# Fitting a minibinder to an arginine-rich, aromatic site

This site posed a mixed chemical problem: positively charged arginines lay among exposed aromatic rings, so a binder had to accommodate charge and hydrophobic surface side by side. The target was a putative cytoplasmic protein from *Thioalkalivibrio sulfidiphilus*, and the binder had 75 residues in three helices and their loops.

Target sequence: MKARALELLSQHQGPDDPISMTALNAAITGETVIPWRRYDQSRITRSLITELRQEGHAIAHKPGAGGGYYMARNEDELKDTAAWFRKRAMSSLRQEAALRRISLGALIEQYQLELKEEHSTHAQD

Starting binder: QNPGYTIEDLHDLIDQAGEVLEALAKNPKTDPEILKEFRRRYKRAHKLVEDGDDGSYEAISKVYFRARDYLEEIQ

A model of the two together, with the target as the first chain:
Amino acid sequence: MKARALELLSQHQGPDDPISMTALNAAITGETVIPWRRYDQSRITRSLITELRQEGHAIAHKPGAGGGYYMARNEDELKDTAAWFRKRAMSSLRQEAALRRISLGALIEQYQLELKEEHSTHAQD
Amino acid sequence: QNPGYTIEDLHDLIDQAGEVLEALAKNPKTDPEILKEFRRRYKRAHKLVEDGDDGSYEAISKVYFRARDYLEEIQ
């Protein structure tokens, strides 16, 4: 299923040629779905997209009705999709900073120092 | 920490809810005031998702499931 999902996504490059979740899910699962109940039946396909992104495939999303998924050809085409990940991560960091009563900048600096320390430890191993 | 959903869950919910609202707009049995309220909630939920708000999953899920249930009832 994962290799088939990647093959299909690779045939849809750039934001003007997305493949819908409905079409992608049907091709992967072989299941007929009620159009307005697709979300209930697309969990496997959503998981495959998550796995492919974790493996480094540049799978972008065009949101809303008429949208879908496509392979980004460059960083500009991935930018909006990447922003969804970044904004969610930053929102969580802002909540942590508020809880600790420090600035977001101070919190990020702390985590960059931790990353440097972790990198030095792994490099010695 | 895993919040129990993924970015893909949010993407598909945004897409699916948008499609349901389009289907409601085309259905002659749709109450226009009910659709107006669903559109208002969709716009707010969509913004929460874009902003990375912790309430975003609940908000977009509510819009989708409630609008879907309404669509199924009037068909």
């Amino acid at each position: 299923m994962k290799a088939r999902a990647l093959e299909l996504l690779s045939q849809h490059q750039g934001p003007d040629d997305p493949i819908s979740m409905t079409a992608l899910n049907a091709a992967i699962t072989g299941e007929t779905v009620i159009p307005w109940r697709r979300y209930d039946q697309s969990r496997i396909t959503r998981s495959l997209i998550t796995e492919l992104r974790q493996e480094g495939h540049a799978i972008a999303h065009k949101p809303g009705a008429g949208g879908g998924y496509y392979m980004a050809r460059n960083e500009d085409e991935l930018k909006d999709t990447a922003a969804w990940f970044r904004k969610r991560a930053m929102s969580s960091l802002r909540q942590e900073a508020a809880l600790r009563r420090i600035s977001l900048g101070a919190l990020i600096e702390q985590y960059q120092l931790e990353l440097k320390e972790e990198h030095s430890t792994h490099a010695q191993d | 920490q895993n919040p129990g959903y993924t970015i893909e869950d949010l993407h598909d919910l945004i897409d699916q809810a948008g499609e349901v609202l389009e289907a409601l707009a085309k259905n002659p049995k749709t109450d226009p005031e009910i659709l107006k309220e669903f559109r208002r909630r969709y716009k707010r939920a969509h913004k929460l998702v874009e902003d990375g708000d912790d309430g975003s999953y609940e908000a977009i899920s509510k819009v989708y499931f409630r609008a879907r249930d309404y669509l199924e009832e009037i068909q």

All structures and outcomes here were computed, and none was tested experimentally. Each mutant was made from the incumbent, the best design so far, and swaps always name binder residues.

## I7→N and L13→M

In helix 1, I7 rested against target F85 and R88, and L13 against target Y39. Given these swaps, the mutant was expected to bind far more weakly than the incumbent. It could not be placed reliably on the target. Losing hydrophobic packing at position 7 was a plausible cause, though neither swap was tested alone.

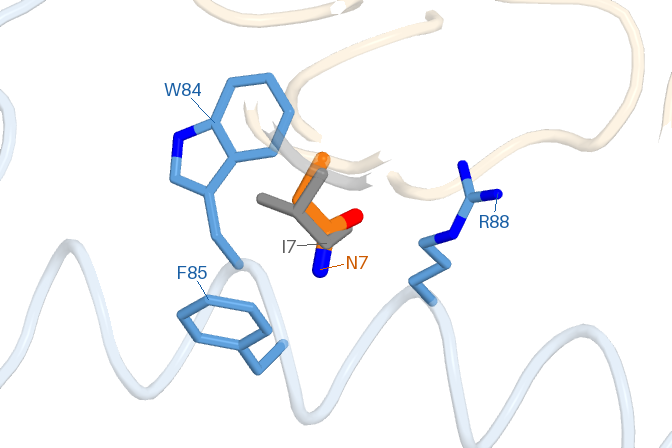
I7→N near target W84, F85 and R88, with the old side chain gray, the new orange and target residues blue. These views use one predicted model apiece and draw its polar contacts as dashes; only those that persist from model to model count as bonds in the text.

## E8→D and H11→F

In helix 1, E8 touched target R46 and I49, salt-bridged R53 and hydrogen-bonded Y69, while H11 lay against target H61 and W84. The pair appeared to boost predicted binding and was carried forward. D8 kept those partners and added a hydrogen bond to target T50, and F11 met the same rings. Either the shorter acid or the less polar ring may have helped.

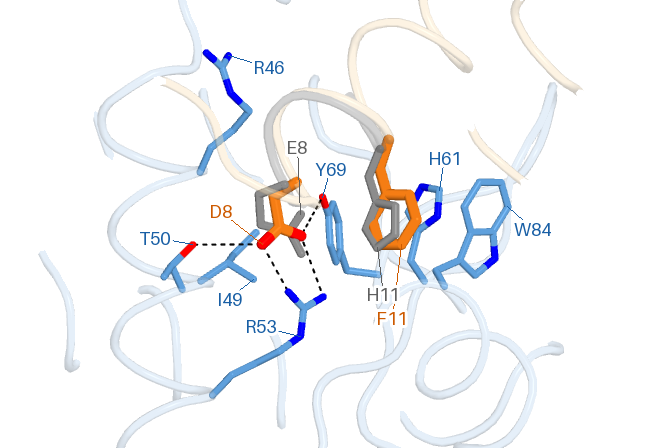
E8→D and H11→F with target T50, R53, H61, Y69 and W84.

## L13→I and Y64→F

L13 in helix 1 and Y64 in helix 3 both touched target Y39, and Y64 hydrogen-bonded the target's W36 backbone. This mutant was predicted to underperform the incumbent. Both new residues still reached Y39, but the hydroxyl's bond was gone. That loss or isoleucine's branching within a helix could have been responsible.

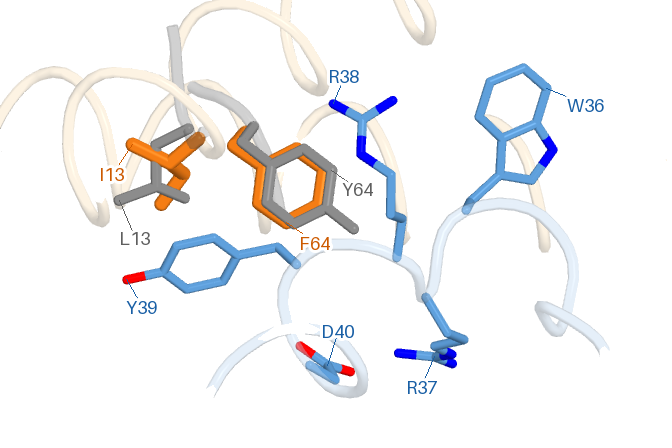
Y64→F and L13→I near target W36 and Y39.

## L10→V

L10 in helix 1 leaned on target R88. The valine mutant was modelled to bind about equally, so leucine stayed. V10 only grazed target W84, which lost several binder contacts; new hydrogen bonds elsewhere may have compensated.

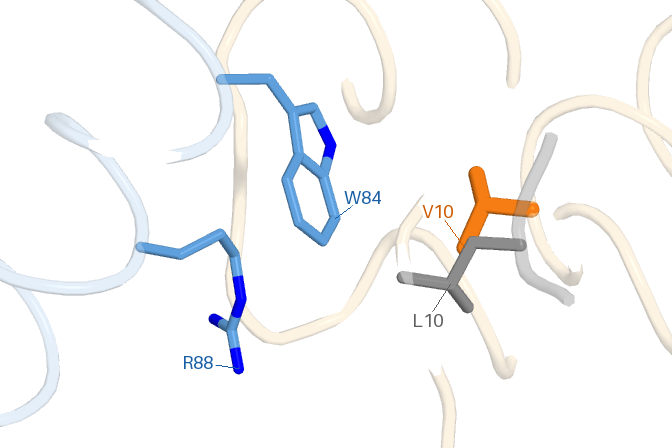
L10→V with target W84 and R88.

## E22→R

E22 in helix 1 only brushed target A65. With arginine, binding was expected to equal the incumbent's, and the swap was not kept. R22 was just as peripheral, probably explaining why reversing the charge mattered little.

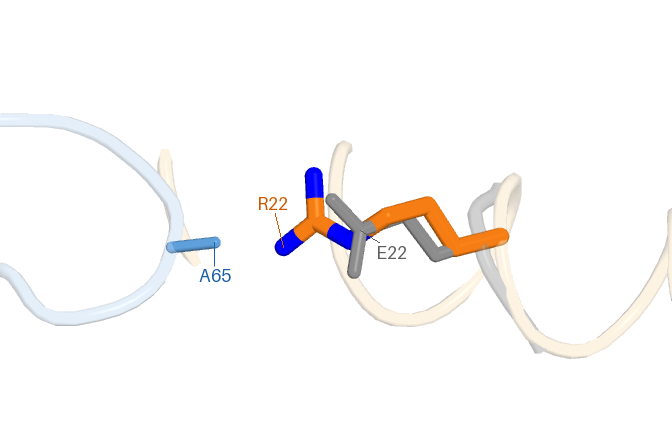
E22→R beside target A65.

## G52→L

The backbone of loop residue G52 hydrogen-bonded target S91. Leucine appeared neutral for predicted binding and was set aside. It kept that bond and reached target W84, K87 and R88, but binder D15 lost its hydrogen bonds, perhaps cancelling the gain.

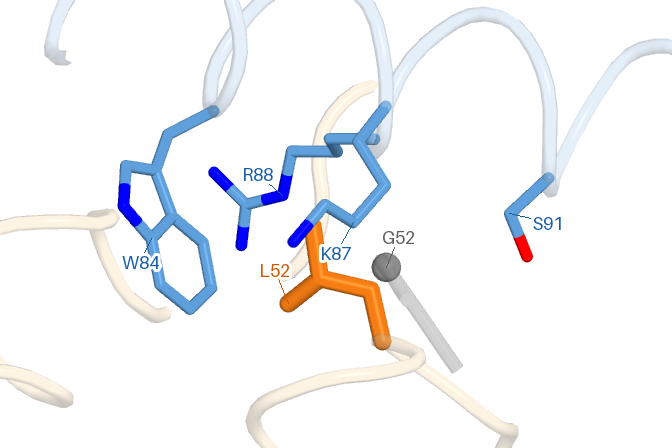
G52→L among target W84, K87, R88 and S91.

## D9→Y and L71→Q

D9 in helix 1 touched target Y39 and salt-bridged R46, while L71 in helix 3 lay on target W36. The mutant underperformed the incumbent in computed binding. Y9 touched R46 without pairing its charge, Q71 had no stable partner, and binder D12 lost its salt bridges. Both lost charge pairing and lost packing may have contributed.

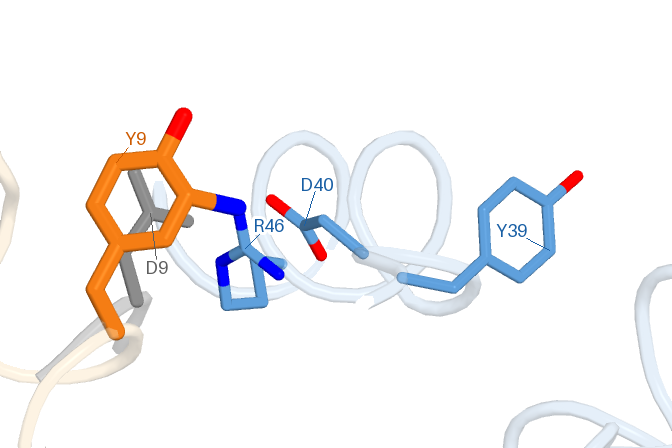
D9→Y with target Y39, D40 and R46.

## D12→E

D12 in helix 1 salt-bridged target R38 and R46, touched Y39 and hydrogen-bonded S42. The glutamate mutant was predicted to bind better and became the incumbent. E12 kept only the R38 bridge, but lay against target M21 and R46 and hydrogen-bonded Y69. Extra reach with the same charge probably suited this spot.

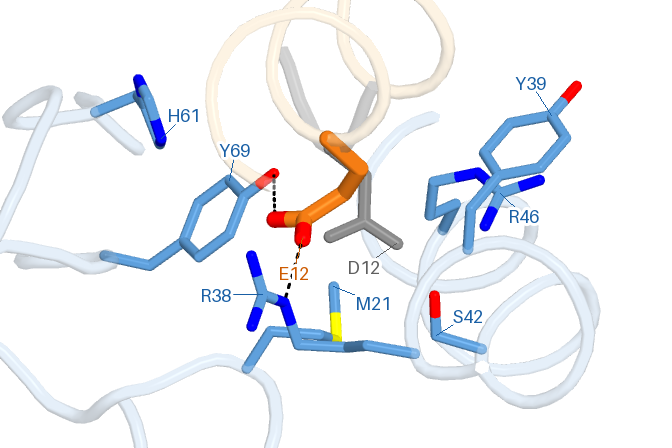
D12→E among target M21, R38, R46 and Y69.

## L71→D

L71 in helix 3 rested on target W36. Given aspartate there, binding was expected to fall short of the incumbent's. A hydrogen bond to W36 replaced the packing, suggesting that this ring preferred a nonpolar neighbour, consistent with the earlier glutamine mutant.

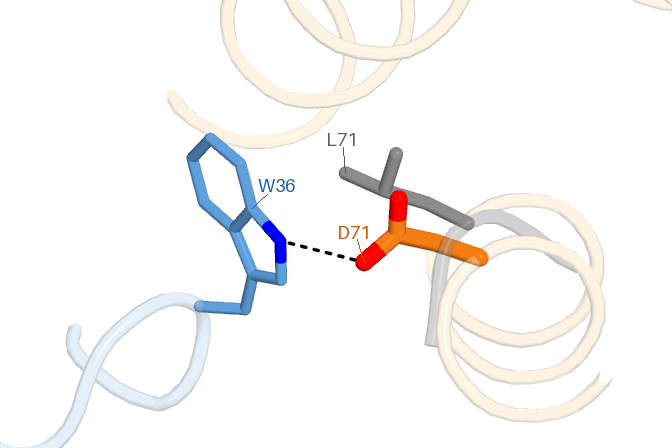
L71→D beside target W36.

## E12→Y and E19→D

Both helix 1 glutamates salt-bridged target R38, and E12 also met target M21, R46 and Y69. The swaps appeared to compromise predicted binding severely. D19 kept its bridge, whereas Y12 packed broadly and hydrogen-bonded target T22 but offered no charge. Binder D15 also lost its hydrogen bonds. The bulky, neutral ring was the likelier culprit, though it was not isolated.

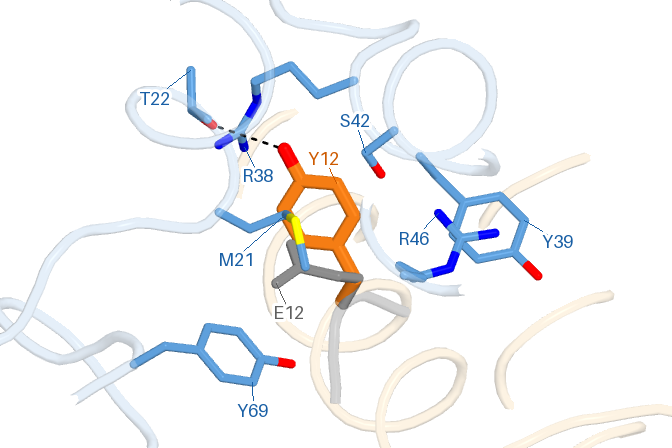
E12→Y among target M21, T22, R38, Y39 and R46.

## F11→W and Y64→F

F11 in helix 1 touched target H61, T81 and W84, while Y64 in helix 3 met target Y39 and the W36 backbone. This mutant was predicted to outbind the incumbent and replaced it. W11 kept the same partners, F64 made only glancing contact, and binder R68 took over the hydrogen bond to W36. The larger ring may have filled its site better, but neither swap could claim sole credit.

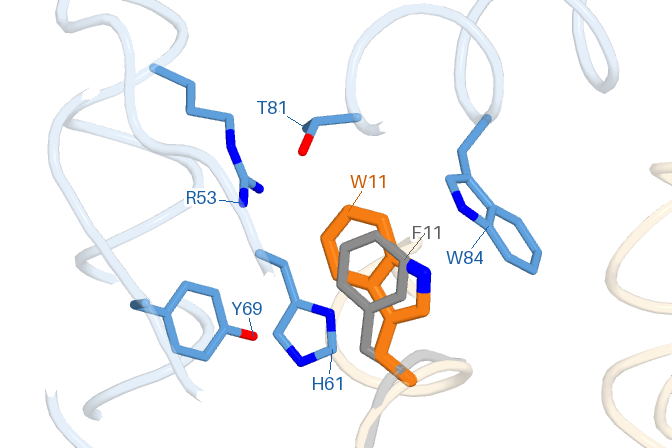
F11→W with target H61, T81 and W84.

## V49→T and E50→D

In helix 2, V49 lay against target W84, and E50 skimmed target W84 and K87. The mutant was modelled to bind worse. T49 and D50 made backbone hydrogen bonds to W84 and K87 respectively, which perhaps did not repay the lost hydrophobic contact.

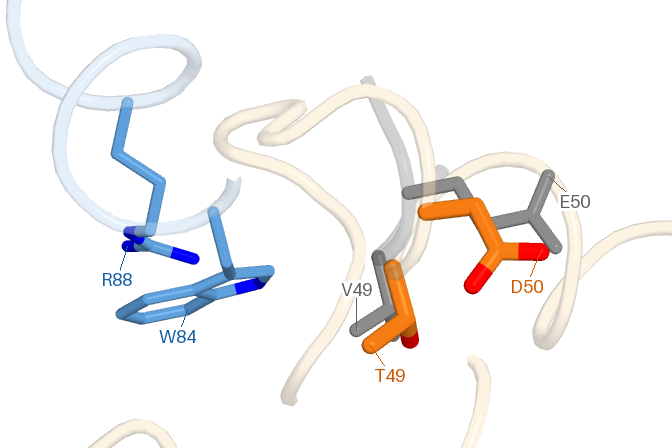
V49→T and E50→D near target W84 and R88.

## Q16→N

Q16 in helix 1 touched target W36 and R38 and hydrogen-bonded the backbone of R38 and Y39. With asparagine, binding was expected to fall below the incumbent's. N16 kept these contacts and added a bond to the target's P35 backbone, yet binder W11, D15 and G52 lost contacts. The shorter amide may have pulled the binder out of position.

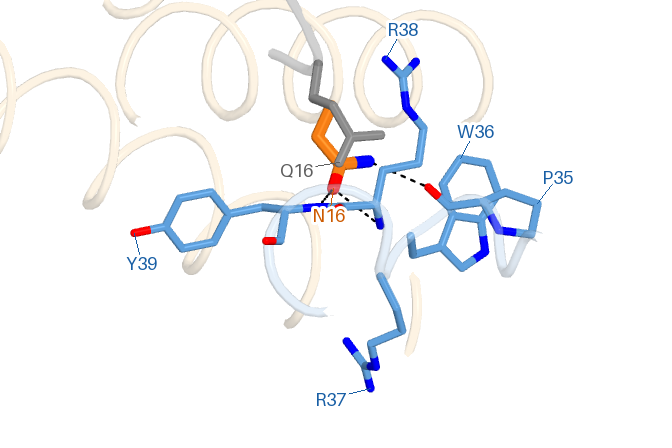
Q16→N alongside target P35, W36, R38 and Y39.

## D53→H

Loop residue D53 hydrogen-bonded target R88 through its backbone. Histidine appeared neutral for predicted binding and was not adopted. H53 scarcely reached R88, and contacts elsewhere were both gained and lost, suggesting that this acid was dispensable.

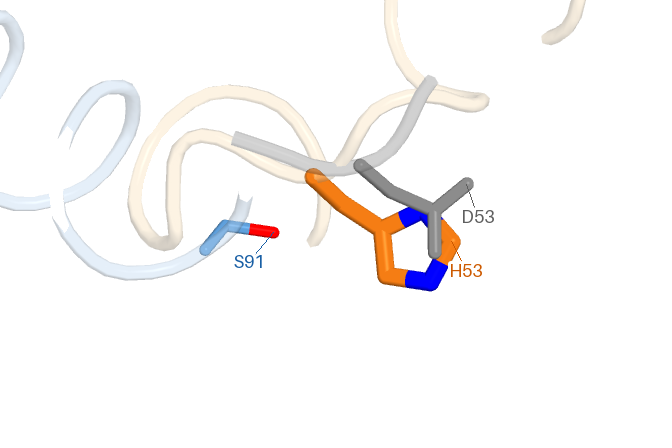
D53→H near target S91.

## T6→N and D9→E

Loop residue T6 grazed target T50, while D9 in helix 1 touched target Y39 and salt-bridged R46. The mutant was predicted to underperform the incumbent. N6 hydrogen-bonded T50 and E9 hydrogen-bonded Y39, but the R46 bridge vanished. Tyrosine at position 9 had lost it too, making that bridge a plausible common cause.

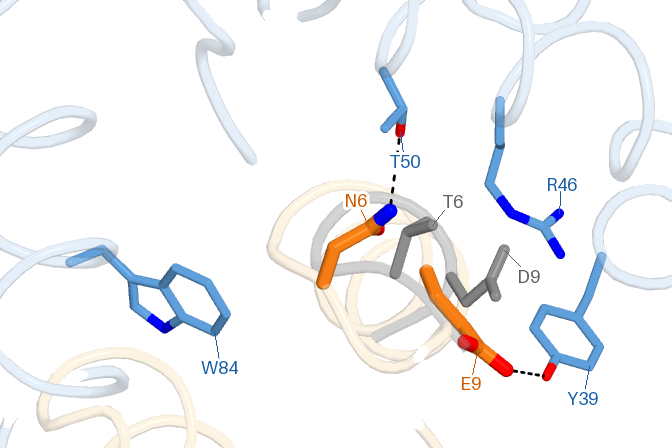
D9→E and T6→N with target Y39, R46 and T50.

## Y5→W and R68→H

Loop residue Y5 hydrogen-bonded target R88. R68 in helix 3 bonded the target's W36 backbone, touched W36 and the like-charged R37, and salt-bridged D40. The mutant was computed to bind worse. W5 merely rested on R88 and H68 on W36, so lost polar interactions at either position may have been to blame.

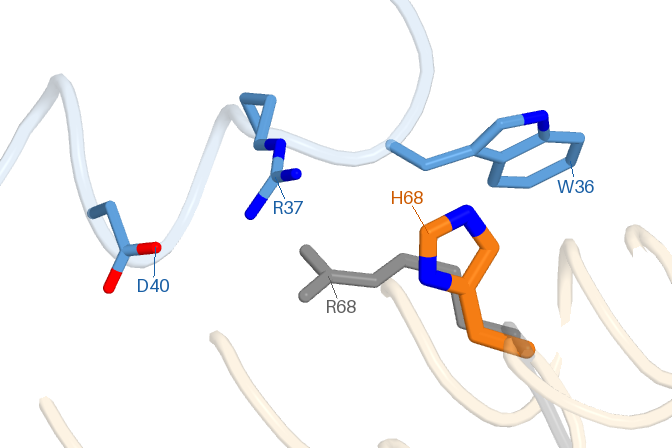
R68→H with target W36, R37 and D40.

## W11→H and D15→Q

In helix 1, W11 touched target H61, T81 and W84, and D15 hydrogen-bonded the target's G64 backbone. Given both swaps, binding was expected to equal that of the incumbent, which stayed. H11 retained H61 and W84, while Q15 only brushed target R38 and G64. The contacts did not clearly explain this tolerance.

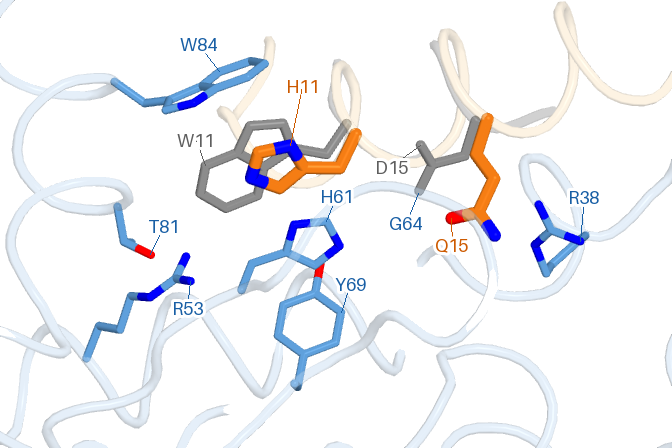
W11→H and D15→Q among target R38, H61, G64, T81 and W84.

## D8→M and F64→A

D8 in helix 1 touched target R46, salt-bridged R53 and hydrogen-bonded Y69, while F64 in helix 3 skimmed target W36 and Y39. The pair appeared to weaken predicted binding. M8 lay against target R46, I49 and Y69 without polar bonds, and A64 made no lasting contact. Losing the acid probably hurt, although removing the ring may have too.

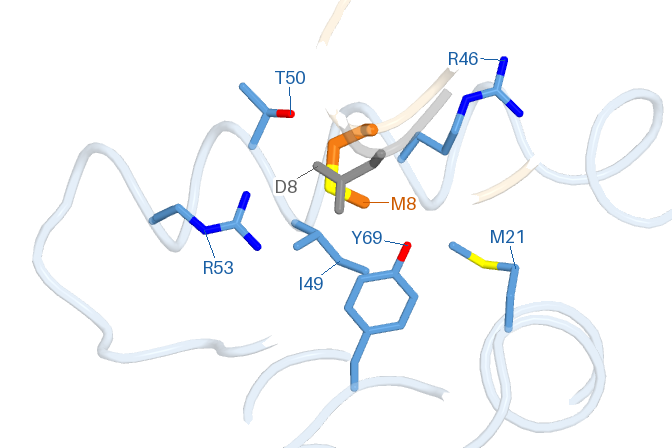
D8→M among target R46, I49, R53 and Y69.

## The final design

The best design carried E8→D, H11→W (by way of phenylalanine), D12→E and Y64→F. It was predicted to bind far better than the start, with a confidently modelled interface.

Final binder: QNPGYTIDDLWELIDQAGEVLEALAKNPKTDPEILKEFRRRYKRAHKLVEDGDDGSYEAISKVFFRARDYLEEIQ

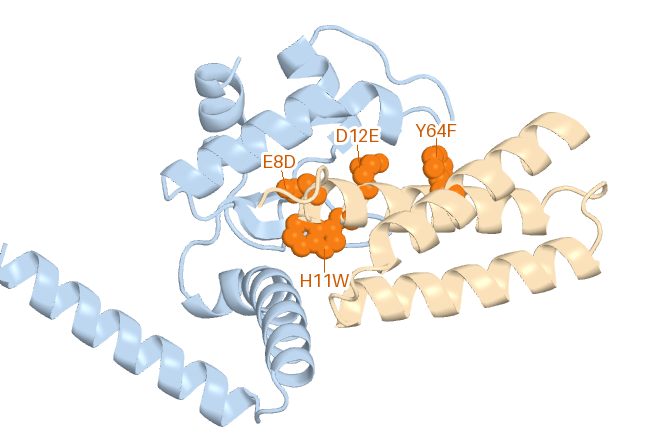
The whole final complex, with the target pale blue, the binder pale orange and side chains changed from the start as orange spheres.

## What the predictions favored

Helix 1 carried most of the interface, and the predictions favored acids of particular lengths along it: D8 facing target R53 and Y69, D9 facing target R46, and E12 facing target R38. Binder Q16 served better than a shorter amide against the target backbone.

The target's rings favored nonpolar partners, most clearly binder L71 on target W36, and probably binder I7 and V49 around target W84 and F85. Position 11 held a ring throughout; larger ones accompanied gains, although histidine paired with Q15 matched tryptophan. Paired swaps also suggested keeping the polar bonds of binder Y5 and R68, while positions 10, 22, 52 and 53 tolerated the swaps tried.

The predictions argued against replacing the central acids with neutral bulk, or hydrophobic contacts with polar side chains. Extra contacts alone were no assurance of better predicted binding.